The starting design is a 66-residue helical minibinder that sits against a eukaryotic nucleoside diphosphate kinase, mainly through its third helix.

Target: MSNTERTFIAIKPDGVHRGLVGKIIARFEERGYKLVALKQMTASKAHLEVHYQDLKDKPFFPSLIEYMSSGPVVAMVWQGLDVVKQGRSMLGATNPLASAPGTIRGDFCIQTGRNICHGSDAVDSANREIAHWFKQEEINDYASPFINSWVYE

Starting design: SREQFAFLTPDQMEEIRRAAVEDGDLVRAFDLLRDFFAEASGMDPESEQFQELALVGFAQLLRLFQ

Structure prediction before any mutation:
């Protein structure tokens, strides 16, 4: 099992406008995951069209691009054991009405079109998303040896 | 636009509308759209990108029913 697994987590424009950035970051840090990259940006439509390129010919693609480009996002890379699967579990179901209490979406979201966040669905997609949103020098490989002994055996 | 929903038959559209508007069951209404969309698109309904697309589409569909 690898403590070096990474996932891409983004806070969508509605999450930024609602002032939920700090609360979402806190959930991951409290769990023991390591923040290794963070930036706020307004993503261009071209950037988002690459991010979502597998959806290019699907219904609703233009609406998805408009939504995600409508304001700033906070892009993040989190590191730790099983963080891709656990990150998605912590976010909750994509439809907030189906999200359990205790998850980020279950605690903070109501409306189906406003689910505040995104998380990678697999390790391979996480690696592609990280590389698309961050340059290598924006990702920080720093030691946390004291904290690791309290989080891992 | 209504063209985004061309993959739905009139019966499928009405089934979603009844769940959302008459029954007030938005979870079931979304599940119906997700299932019809997955069948029409051939996409994995459990993927994050599919569900984000379906969620945006559902919001558009609810506006159409108003």
């Amino acid at each position: 099992m690898s403590n070096t697994e990474r996932t891409f987590i983004a806070i969508k424009p509605d999450g930024v406008h609602r002032g939920l950035v700090g609360k979402i970051i806190a959930r991951f840090e409290e769990r023991g995951y390591k923040l290794v990259a963070l930036k706020q940006m307004t993503a261009s439509k071209a950037h988002l069209e690459v991010h979502y390129q597998d959806l290019k010919d699907k219904p609703f693609f233009p609406s998805l691009i408009e939504y995600m480009s409508s304001g700033p996002v906070v892009a993040m890379v989190w590191q730790g054991l099983d963080v891709v699967k656990q990150g998605r579990s912590m976010l909750g179901a994509t439809n907030p009405l189906a999200s359990a209490p205790g998850t980020i979406r279950g605690d903070f979201c109501i409306q189906t079109g406003r689910n505040i966040c995104h998380g990678s669905d697999a390790v391979d997609s996480a690696n592609r998303e990280i590389a698309h949103w961050f340059k290598q020098e924006e990702i920080n490989d720093y030691a946390s040896p004291f904290i690791n002994s309290w989080v891992y055996e | 636009s209504r063209e985004q929903f061309a993959f739905l038959t009139p019966d499928q559209m009405e089934e979603i509308r009844r769940a959302a508007v008459e029954d007030g069951d938005l979870v079931r209404a979304f599940d119906l759209l997700r299932d019809f969309f997955a069948e029409a698109s051939g996409m994995d309904p459990e993927s994050e990108q599919f569900q984000e697309l379906a969620l945006v589409g559902f919001a558009q569909l609810l506006r159409l029913f108003q």

On that helix, binder E48 forms salt bridges with target R88 and R105, and binder E52 with target K12. Binder F5, F7, F37 and L53 gather around target F60. All structures and outcomes here are computed, and none has been tested by experiment. Each candidate edits binder residues in the reference, the best design so far.

What does L26Y+Q49K do?

Prediction: It is expected to enhance affinity greatly and becomes the reference. Y26 rests against target L97, as leucine did. K49 keeps a hydrogen bond to the backbone of target H51, adding packing with target H118 and a salt bridge to target E129. That charge pair is a plausible cause, though neither edit is tested alone.

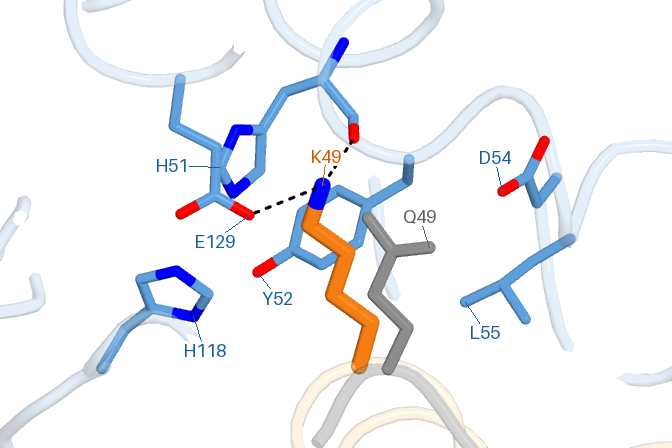
Q49K beside target H51, H118 and E129, with the old side chain gray, the new one orange and target residues blue. Throughout, dashed lines are the polar contacts of just the one model drawn; some don't hold up in repeat predictions, and the text doesn't count them.

How does G57W+Q60Y fare?

Prediction: It ranks far lower, with no reliable binding pose. G57 only grazed target F60, while Q60 hydrogen-bonded to target S63. Two bulky rings may not fit here.

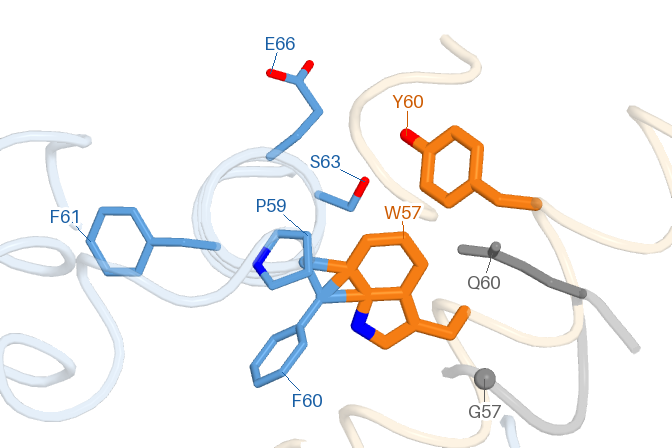
G57W+Q60Y near target F60 and S63.

What about F7W+F37K+L55H?

Prediction: The set is severely damaging, leaving the binder's placement uncertain. Both phenylalanines lay against target P59 and F60, and binder L55 against target T94, N95 and T112. Added bulk, charge and polarity could each upset that packing.

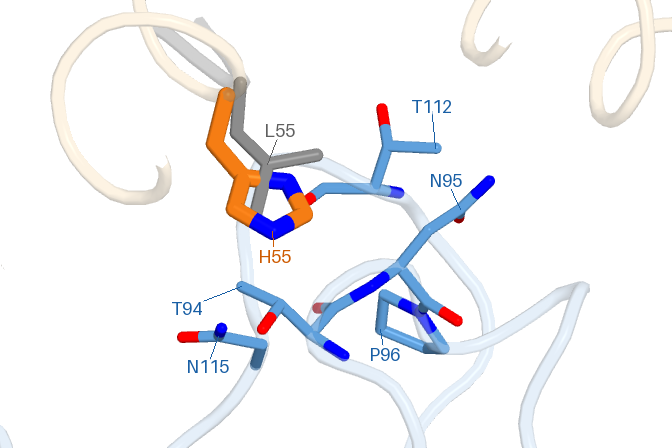
L55H, laid onto the reference pose, near target T94, N95 and T112.

Where does F30L+E48Y+Q60S rank?

Prediction: Far lower, and no convincing complex emerges. F30 touched target N95, and Q60 bonded to target S63. Tyrosine cannot reproduce E48's salt bridges to target R88 and R105, a likely cost.

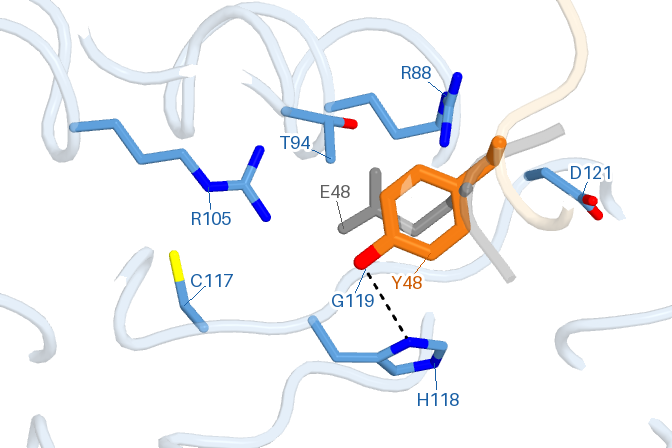
E48Y among target R88, R105 and D121.

What follows from F7L+F37I+K49E?

Prediction: Predicted affinity decreases sharply. L7 retains target P59 but loses F60, and I37 makes no lasting contact. E49 replaces a salt bridge with negative charge near target D121 and E129, so repulsion probably compounds the thinner packing.

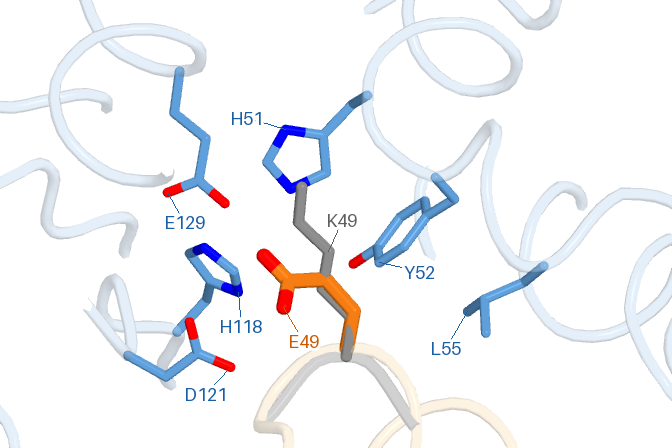
K49E near target Y52, D121 and E129.

How does D23R+M43Y+K49P compare?

Prediction: It is inferior by the score. Position 23 has no stable contact either way, and Y43 trades target K58 for D54 and L55. P49 touches only target Y52, giving up lysine's salt bridge and hydrogen bond; proline may also strain the helix.

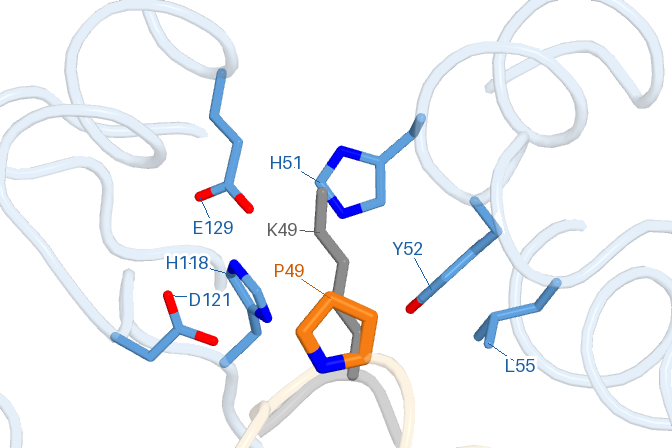
K49P near target H51, Y52 and E129.

What happens with F30L+E48I+Q51L?

Prediction: It is expected to reduce affinity greatly, and its pose is unresolved. F30 and Q51 lay against target N95 and T94, respectively. Isoleucine at 48 offers target R88 and R105 no countercharge, which may explain the drop.

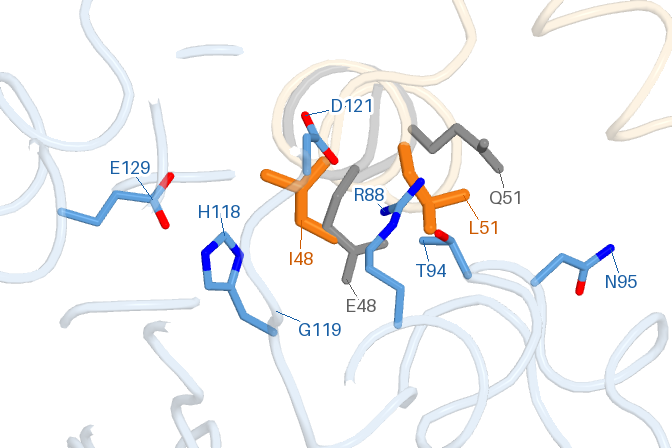
E48I+Q51L, laid onto the reference pose, near target R88 and T94.

And Q4W+E46Y?

Prediction: This candidate ranks far lower and finds no dependable placement. Q4 hydrogen-bonded to the backbone of target F60, and E46 used its own backbone to bond to target R88. Those contacts do not readily explain so large a loss.

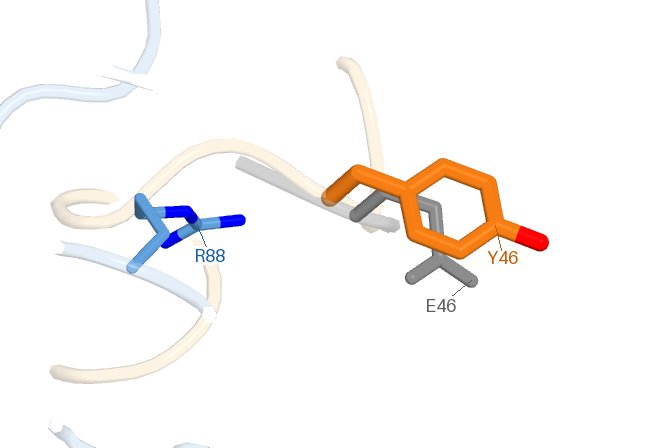
E46Y, laid onto the reference pose, beside target R88.

What is the effect of V27I+E52I+L53N?

Prediction: Modelled affinity decreases steeply, with no trustworthy pose. V27 touched target L97 and A98, and isoleucine is chemically similar. The other edits reverse polarity: E52I removes the acid paired with target K12, while L53N puts an amide where leucine met target L55, F60, F61 and L64.

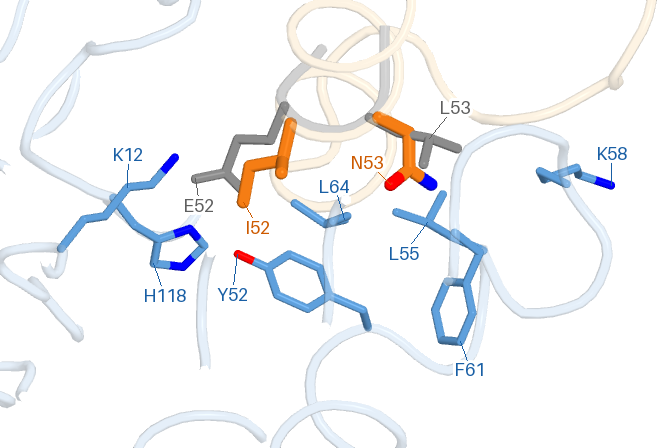
E52I+L53N, laid onto the reference pose, near target K12, Y52 and L64.

How does Q4L+M43N+L55I turn out?

Prediction: It is tolerated, ranking about level, and the reference stays. L4 still touches target F60 without the hydrogen bond, and N43 only brushes target K58. I55 keeps target T94 and T112 while swapping N95 for G113, suggesting some freedom in side-chain shape.

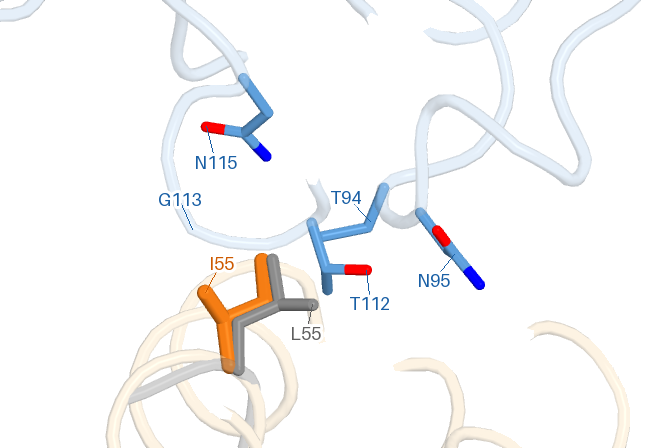
L55I beside target T94, T112 and G113.

What does E46A+E48M+L53S bring?

Prediction: It is far inferior by the score. A46 preserves the backbone bond to target R88. M48 lies against target R88 and L91 but forms no salt bridges. S53 bonds to the backbone of target P59 while shedding most of leucine's packing. The new contacts apparently cannot repay those losses.

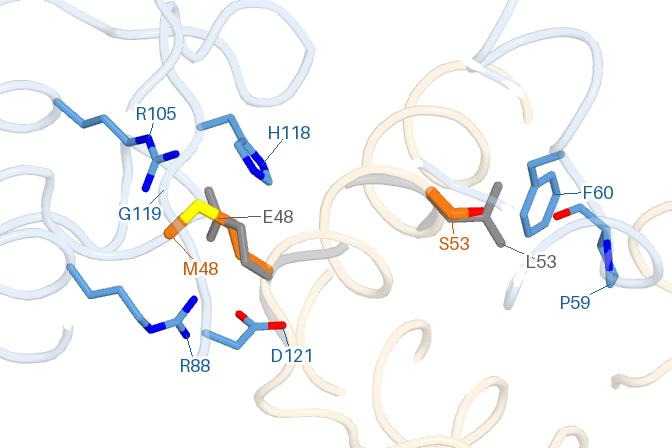
E48M+L53S near target P59, F60, R88 and R105.

Where does F30V+E48V land?

Prediction: Far below the reference, without a settled pose. Valine shortens the side chain that reached target N95 from position 30 and removes the charge at 48. Every candidate replacing E48 ranks far lower, which points to the acid, although each carries other edits.

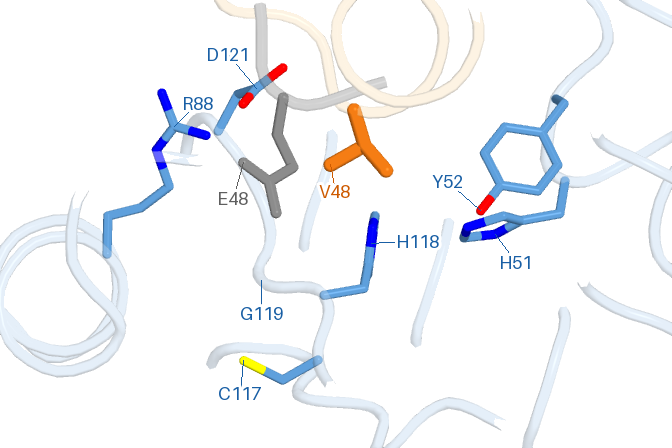
E48V, laid onto the reference pose, near target R88, H118 and D121.

What about Y26E+M43H+Q60E?

Prediction: Predicted affinity increases, and this candidate becomes the reference. E26 largely lets go of target L97, H43 shifts from target K58 to D54 and L55, and E60 keeps the hydrogen bond to target S63. Binder E48 also gains a bond to the backbone of target G119. No single edit can take the credit.

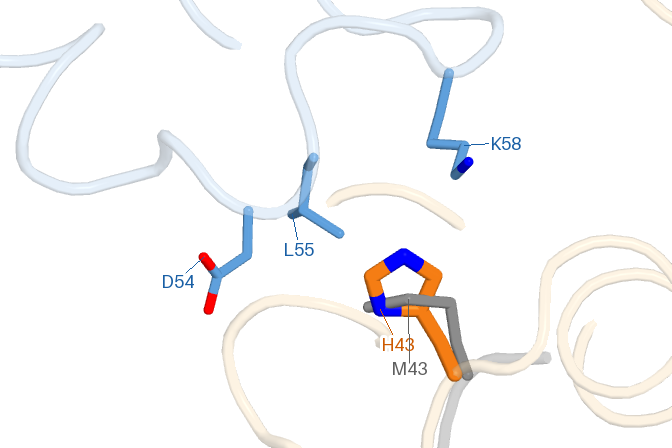
M43H beside target D54, L55 and K58.

How does E22D+V56I+A59P fare?

Prediction: Computed affinity is essentially unchanged, so the edits are not kept. Like valine, I56 meets target F60, S63 and L64, while positions 22 and 59 still make no lasting contact. Binder Q4 and E60 lose their hydrogen bonds at no evident net cost.

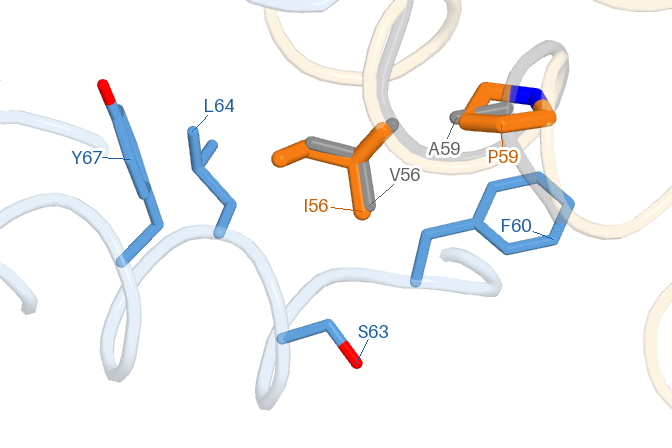
V56I+A59P near target F60, S63 and L64.

What does F5Y+E60N do?

Prediction: It ranks about the same, leaving the reference in place. Y5 preserves ring packing against target F60. N60 loses the bond to target S63, again suggesting that this bond is dispensable.

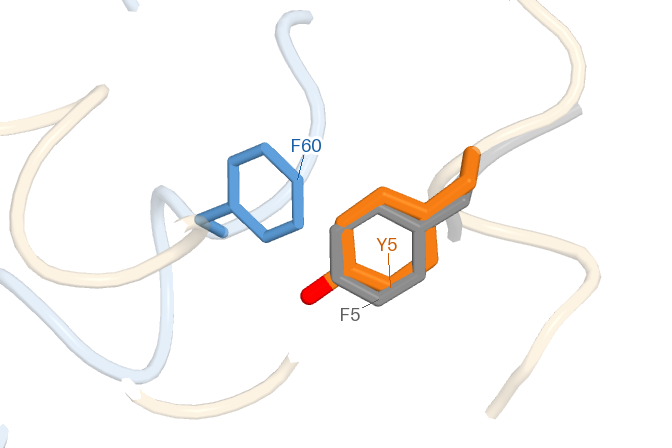
F5Y beside target F60.

And F37S+E52L?

Prediction: The pair is highly damaging, and no credible pose results. Serine lacks the ring that covered target P59 and F60. Leucine can supply neither E52's salt bridge to target K12 nor its hydrogen bonds to target Y52 and H118.

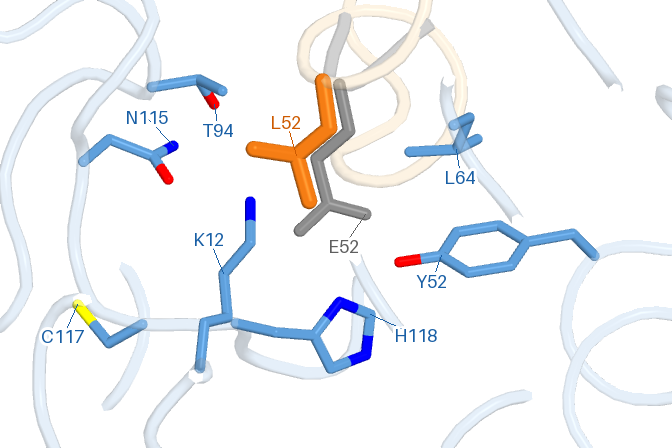
E52L, laid onto the reference pose, among target K12, Y52 and H118.

How does Q4M+Q51K compare?

Prediction: It is expected to reduce affinity. M4 touches target F60 but loses the hydrogen bond. K51 stays against target T94 and bonds to it, yet brings positive charge near target R88. Repulsion may be why binder E46, S47 and E48 lose hydrogen bonds nearby.

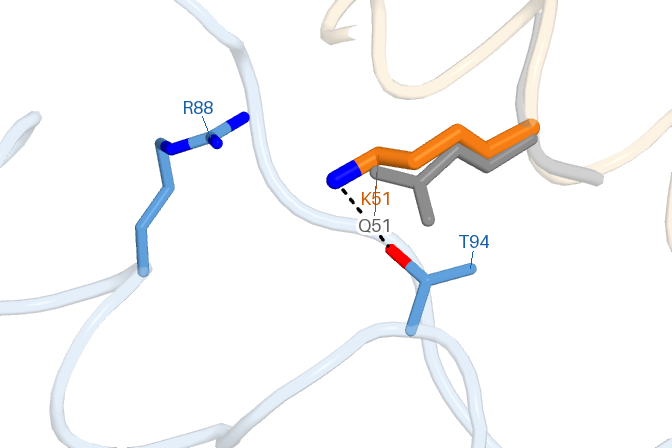
Q51K beside target R88 and T94.

What comes of Q4L+F37I+L53V?

Prediction: It ranks lower. L4 meets target P59 and F60 without a hydrogen bond, I37 scarcely reaches target F60, and V53 loses target K58 and F61. Since Q4L appeared in a tolerated candidate, the smaller side chains at 37 and 53 are the likelier causes.

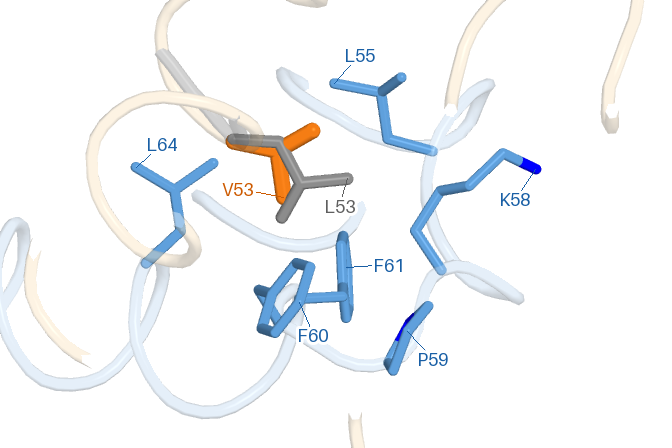
L53V among target L55, K58, F60, F61 and L64.

The best design overall comes from the Y26E+M43H+Q60E candidate. It differs from the start by L26E+M43H+Q49K+Q60E, ranks far higher, and has a confidently predicted interface.

Final design: SREQFAFLTPDQMEEIRRAAVEDGDEVRAFDLLRDFFAEASGHDPESEKFQELALVGFAELLRLFQ

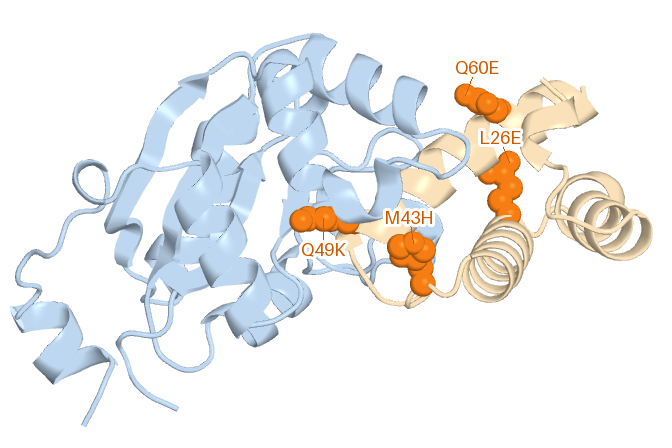
The final complex, with the target pale blue, the binder pale orange and side chains that differ from the start as orange spheres.

Against this target, the predictions favor matched charges along the binder's third helix: glutamate at 48 for target R88 and R105, lysine at 49 for target E129, and glutamate at 52 for target K12, Y52 and H118. They also favor substantial hydrophobic side chains around target F60, especially binder F37 and L53. Because the edits came in groups, these assignments are inferences.

Conservative changes appear tolerated at binder positions 5, 55 and 56, and positions 26 and 43 seem to accept varied chemistry. The predictions argue against neutralizing binder 48 or 52, placing an acid or proline at 49 or a positive charge at 51, shrinking 37 or 53 or making them polar, and putting large rings at 57 and 60 together.